Designing a minibinder against a bacterial diphosphokinase

The starting design is a helical minibinder of 82 residues that rests its second and fourth helices against 2-amino-4-hydroxy-6-hydroxymethyldihydropteridine diphosphokinase from an Anaerolineae bacterium. All structures and binding effects here are computed rather than measured, and may be mistaken.

Target: MPHVYLSLGSNHNAAANLRAGVRLIGAIADVRAASTVYESPPVGGAEGAPYLNAALLIDTDLSREALKAQLVQIEDACGRIRRDAAGRKSSVVSLDLDIIVYDADPPHVDLARYAHVAVPLAEIAPDLTPPGESKPLRIVAQRFANSSLIPRDDIDLLLPPPLTS

Starting design: MAREFVREMLADFEQLLATAPDDEALRAGLSSQLIKTYVEVERNPEYREAVIAALREALRRYAGYPDFQRRVARLLREVERA

Backbone model:
């Protein structure tokens, strides 16, 4: 059964959308582990709130292509708007789900490029060797020790949301 | 209405089981339908009990389909928890 590492991100209603994303993924795959949630500044000069980012390990019997299609459906279910009224890439990202490692396939080329990808993933895939590296991710991620990422220990992706009574 | 949604959901399950060309197509189609069902229950909480009953009936009706059993049982747990 394929083991898959995902990167998750959101800058709009972010805690709720990350939790909704994980619940929807859990309806179609076995969720094995989740990283700490990290807060990071907006990417690319966006007008949105800071990002929340995390990594997820799942087991699935879907092919890479079928899984990607399901992740797009989950993003849409969480209200993902891909283009603004002017046709530009939207600065509001309710949910972004990316396959970083599909089973034994080479990891995504950007794995070691961004702190918000590498740091959460190193928690759940410490022995993974990123493309272009000779060291495991637990070592490679240390290059981001001075990053602006802030752990959000108040957000647990594998627990139900607090009761509202 | 919950009755109409449940009827469509059950018809979609039957169509997938009858027409999927291979196991991968069946798994992908079931996964897509499960996402749709979960979202509809989230948007329409009044559907929840009717959907639970229909999922339990589908599990009984299609007991001979392991991929269906595993996936629909997982959805049922998620809907019951919601």

On the binder's helix 2, I35 nestles among target I28, Q70, Q73 and I74, with hydrogen bonds from S32 nearby and a salt bridge from E42 to target R23. On helix 4, R70 and R71 pair with target D61, and R74 with target D30. Below, residues belong to the binder unless labelled as the target's. Each variant is made from the current lead, initially this design.

Relative to the start, A28H/R43V/R71V is predicted to make a much poorer binder. No reliable pose emerges. A28 only grazed target L62, A66 and Q70, and histidine may crowd that spot, while V71 cannot form a salt bridge with target D61. R43 had little contact to lose. The effects cannot be separated.

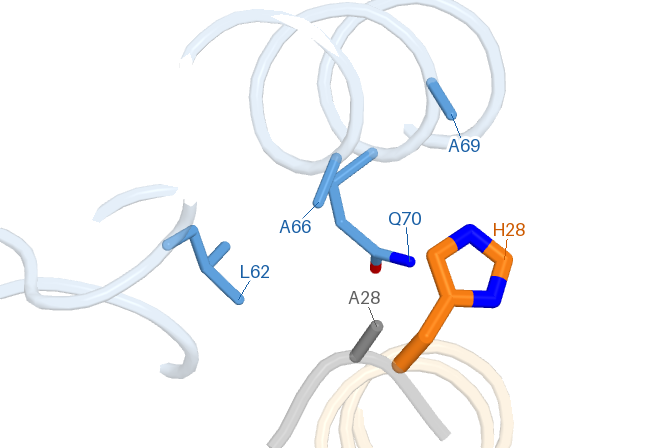
A28H beside target L62, A66 and Q70, with the old side chain gray, the new one orange and target residues blue. Throughout, dashed lines are the polar contacts of just the one model drawn; a bond that most other predictions lack is treated as absent in the text.

When D12E/E78Y is modelled, the complex is stabilized, and this variant becomes the current lead. E78 lay against target A27, whereas tyrosine rests on target G26 and hydrogen-bonds to its backbone. Glycine has no side chain, so a flat ring can approach closely. R43 also gains a hydrogen bond to target A77's backbone. Position 12, on helix 1, has no lasting contact, making tyrosine the likelier contributor.

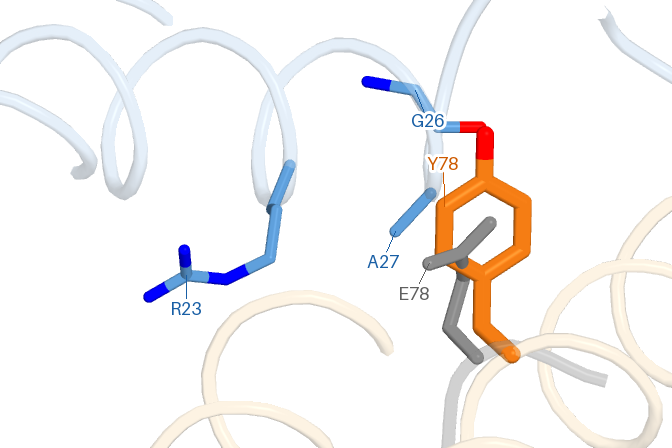
E78Y with target R23, G26 and A27.

I35T: predicted binding deteriorates sharply versus the current lead. The model finds no convincing pose. Threonine is shorter and more polar than isoleucine, so it probably underfills the space among target I28, Q70, Q73 and I74 and puts a hydroxyl in greasy surroundings.

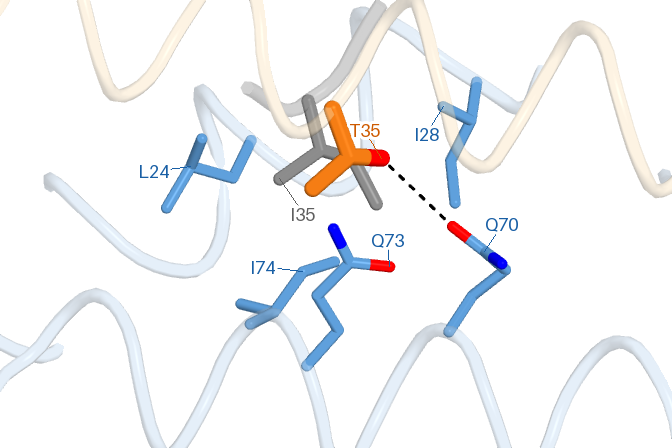
I35T among target L24, I28, Q70, Q73 and I74.

With R71Q/Y78H installed, the design is expected to be a far superior binder, and both mutations carry forward. Q71 gives up the salt bridge and hardly reaches target D61. Histidine spreads over target R23, G26 and A27, moving the hydrogen bond from the backbone of G26 to that of R23. This broader fit may explain the gain, though neither mutation is tested alone.

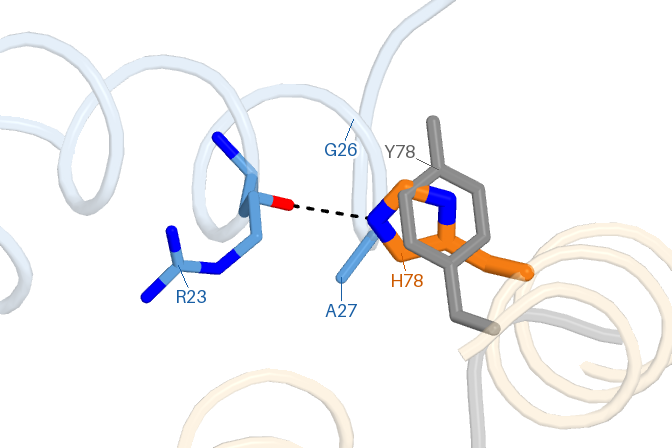
Y78H against target R23, G26 and A27.

If S31A/L34F/V39I goes ahead, the current lead is predicted to be outperformed, so this variant replaces it. All three sit on helix 2. A31 keeps serine's contacts with target L62 and Q70 and adds target I28. I39 reaches target L24, which valine only brushed, while F34, like leucine, skims target A27 and I28. Q71 now hydrogen-bonds to target D61, and R43 loses its backbone bond. Closer nonpolar packing is a plausible cause.

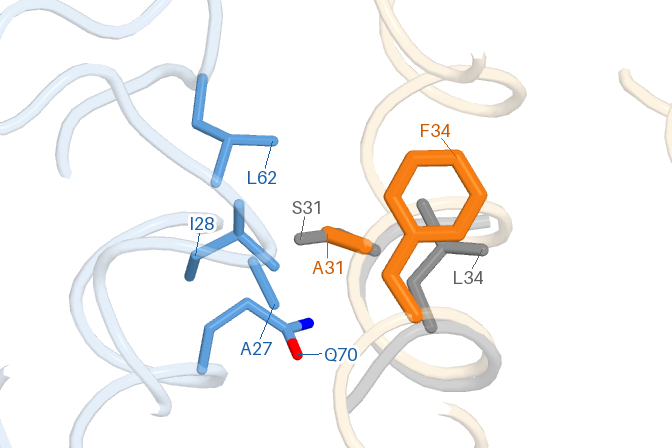
S31A/L34F near target A27, I28, L62 and Q70.

There is reason to expect that E24L/Y38F/E42R makes binding much weaker. The pose becomes uncertain. Leucine cannot keep E24's hydrogen bond to target S63, and Y38, which lay on target R23 and A27, loses its hydroxyl. E42R puts a positive charge beside target R23, probably turning attraction into repulsion, but any of the three could contribute.

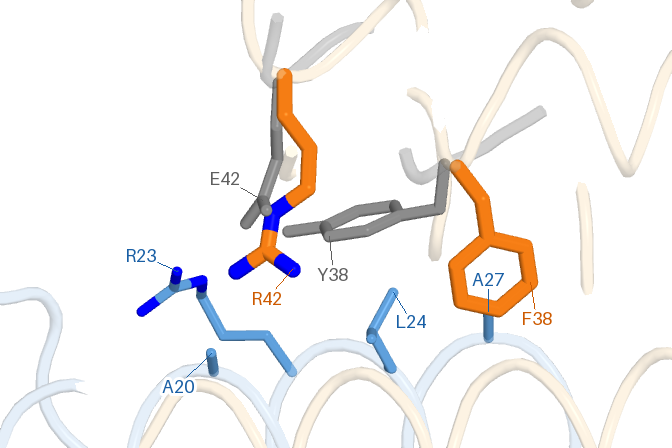
Y38F/E42R laid onto the earlier pose, near target R23, L24 and A27.

Compared with the current lead, R74Y yields a far poorer binder in the model. It has no dependable pose. Arginine lay along target I28, A29 and D30, hydrogen-bonding to the I28 backbone and forming a salt bridge with D30. A rigid, neutral tyrosine presumably cannot do both jobs.

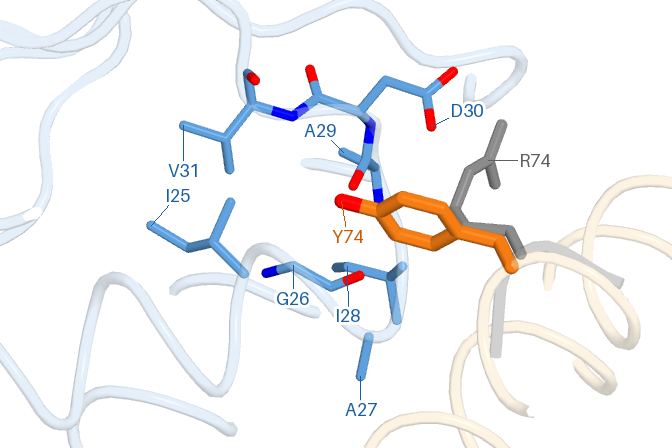
R74Y laid onto the earlier pose, beside target I28, A29 and D30.

Modelling L75M/H78L strongly destabilizes the complex. M75 slips away from target A27, where leucine sat. L78 touches only target A27, losing target R23 and G26, and its side chain cannot hydrogen-bond. Both changes thin out helix 4's contacts, so either may be responsible.

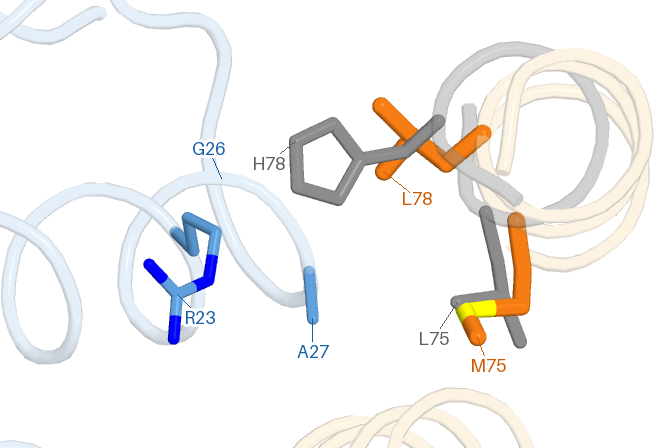
L75M/H78L with target R23, G26 and A27.

F34Y/R74V: computed binding falls far below that of the current lead. No clear pose remains. Y34 adds a hydroxyl near nonpolar target A27 and I28, and valine lacks the length and charge to pair with target D30. Given R74Y, losing arginine could be explanation enough.

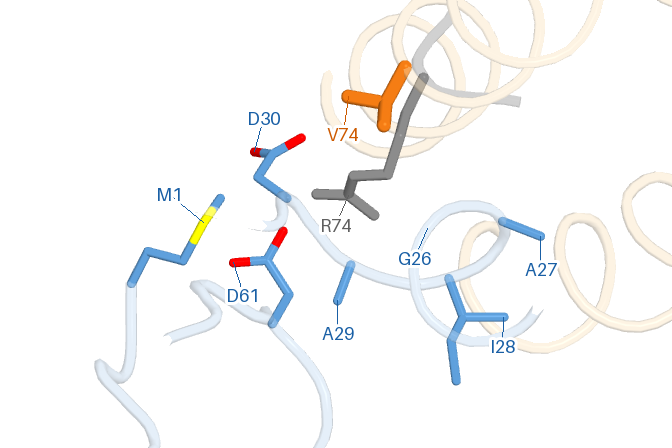
R74V laid onto the earlier pose, near target I28, A29 and D30.

With A31L in place, the design is predicted to be a markedly inferior binder. Alanine fitted against target I28, L62 and Q70, but leucine meets target Q70 and Q73 instead. R27 loses its contacts with target D61, and S32 its backbone hydrogen bond to target Q70. The larger side chain seems to push helix 2 out of place.

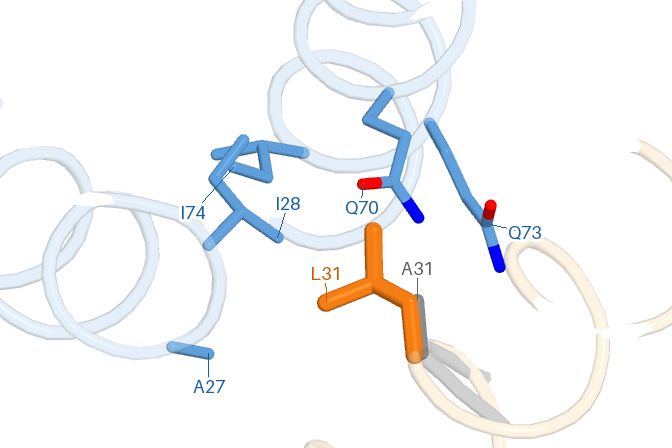
A31L near target I28, Q70 and Q73, with the old binder laid onto the new pose.

If Q71R/H78Y goes ahead, the current lead should be roughly matched in predicted binding, and it stays in place. R71 restores the salt bridge to target D61. This time tyrosine copies histidine, covering target R23, G26 and A27 and bonding to the R23 backbone, while neighbouring contacts come and go. The opposite swap gave a large predicted gain earlier, so these preferences appear to depend on the surrounding residues.

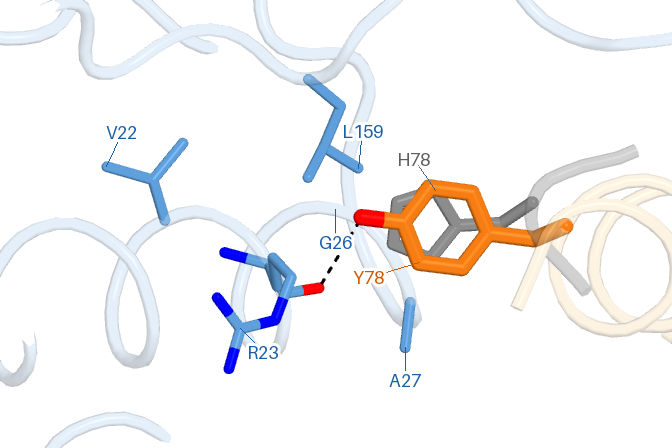
H78Y beside target R23, G26 and A27.

The model gives reason to expect that D23L makes binding stronger, and this variant becomes the current lead. Neither side chain at this helix 2 position stays in touch with the target, so contacts do not explain the gain. Leucine might stabilize the helix, but that is conjecture.

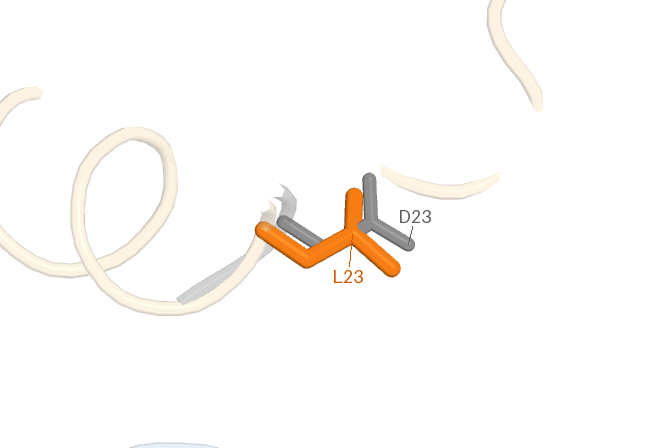
D23L, with no target residue close enough to be drawn.

Relative to the current lead, A31I/R74Q is predicted to make a much poorer binder. No trustworthy pose is found. Isoleucine adds bulk against target I28, L62 and Q70, and glutamine can hydrogen-bond but has no charge to offer target D30. Both positions have already proved sensitive on their own.

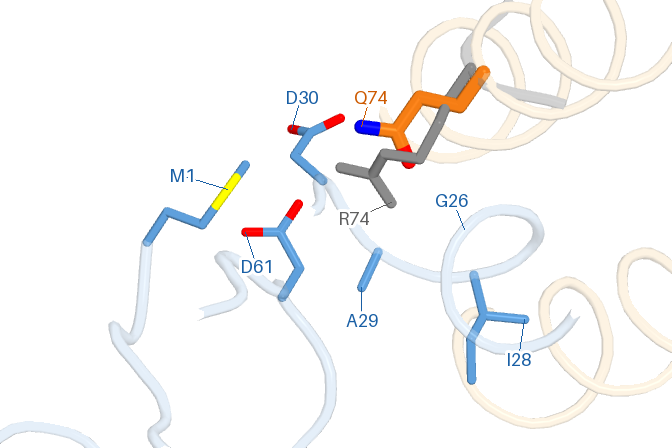
R74Q laid onto the earlier pose, near target I28, A29 and D30.

When A18E/H78F is modelled, the complex is greatly destabilized. Position 18, on helix 1, has no stable target contact before or after. Phenylalanine still covers target R23, G26 and A27 but cannot donate a hydrogen bond to the R23 backbone. This suggests that a ring alone is insufficient, although A18E could act indirectly.

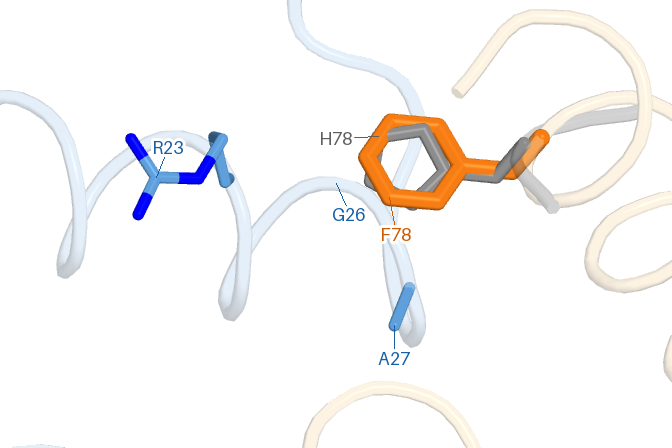
H78F against target R23, G26 and A27.

A31S/H78R: predicted binding deteriorates steeply versus the current lead. Serine keeps alanine's contacts. R78 touches only target G26 and bonds to its backbone, leaving target R23 and A27, while L75 also loses target A27 and R74 no longer lies against target D30. Earlier leads tolerated serine, so arginine is the likelier cause.

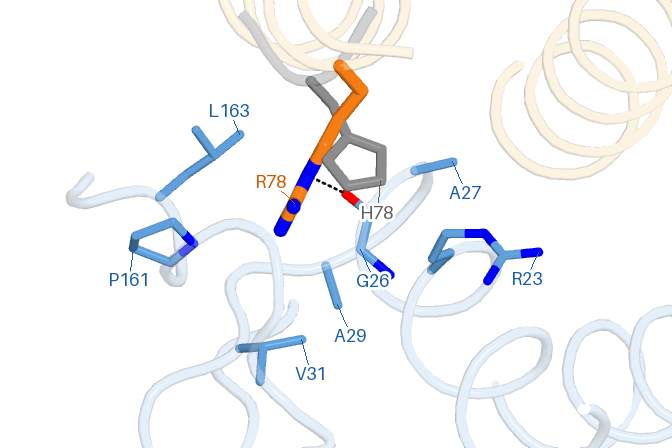
H78R near target R23, G26 and A27.

With E24M/R27Y/I39L installed, the design is expected to be a far inferior binder. Its placement is unresolved. Methionine removes E24's charge near target E65, but also its hydrogen bond to target S63. Tyrosine replaces a positive side chain beside acidic target D61, and leucine changes the shape presented to target L24. No single cause can be assigned.

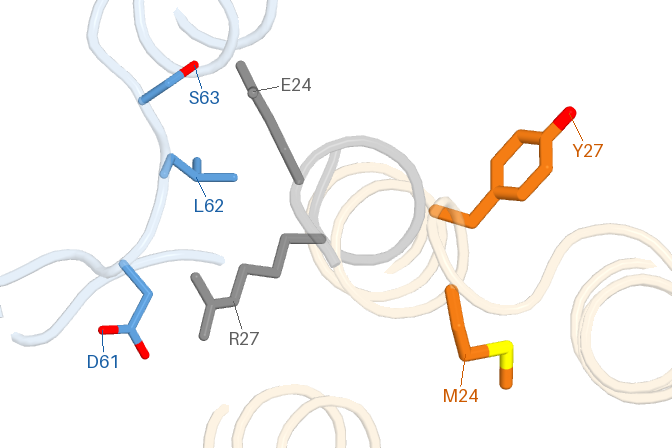
E24M/R27Y laid onto the earlier pose, beside target D61, L62 and S63.

If E42A/R74I goes ahead, the current lead is predicted to remain much the better binder. The variant settles into no credible pose. It removes two salt bridges, from E42 to target R23 and from R74 to target D30, and these short nonpolar side chains can replace neither.

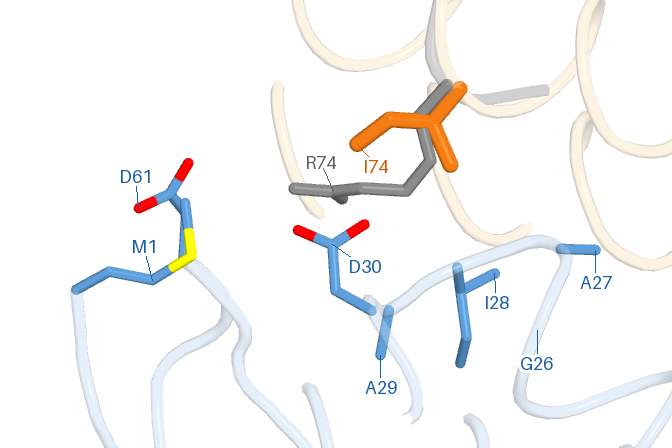
R74I laid onto the earlier pose, near target I28, A29 and D30.

The best design overall carries D12E/D23L/S31A/L34F/V39I/R71Q/E78H. It is predicted to bind far better than the start, and its interface is modelled with confidence.

Final design: MAREFVREMLAEFEQLLATAPDLEALRAGLASQFIKTYIEVERNPEYREAVIAALREALRRYAGYPDFQRQVARLLRHVERA

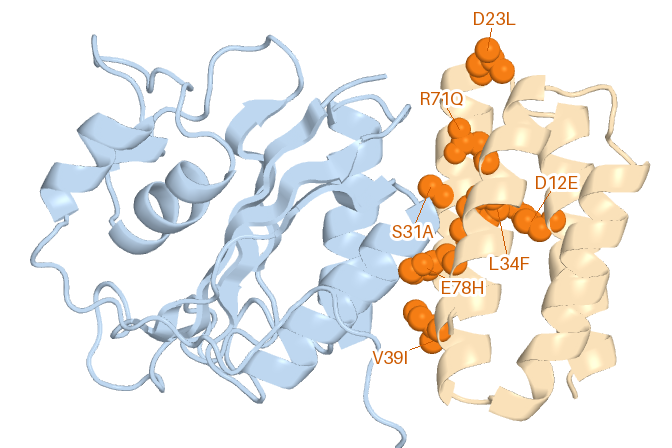
The final complex, with the target pale blue, the binder pale orange and side chains that differ from the start as orange spheres.

For this target, the predictions favor a snug nonpolar centre on helix 2: isoleucine at 35 against target I28 and I74, a small residue such as alanine at 31, and Y38 and I39 over target L24. Around it, the best design keeps S32 bonded to target Q70 and Q73, E42 paired with target R23, and E24 bonded to target S63, though none is tested alone.

On helix 4, the predictions favor arginine at 74, reaching target D30 and the I28 backbone. At 78 they favor a ring that covers target R23, G26 and A27 and hydrogen-bonds to the R23 backbone, as histidine does and tyrosine can. Target D61 is served by R70 and by glutamine or arginine at 71. The changes to avoid are bulk at 31, a smaller polar residue at 35, loss of arginine at 74, and a side chain at 78 that provides only the packing or only a hydrogen bond.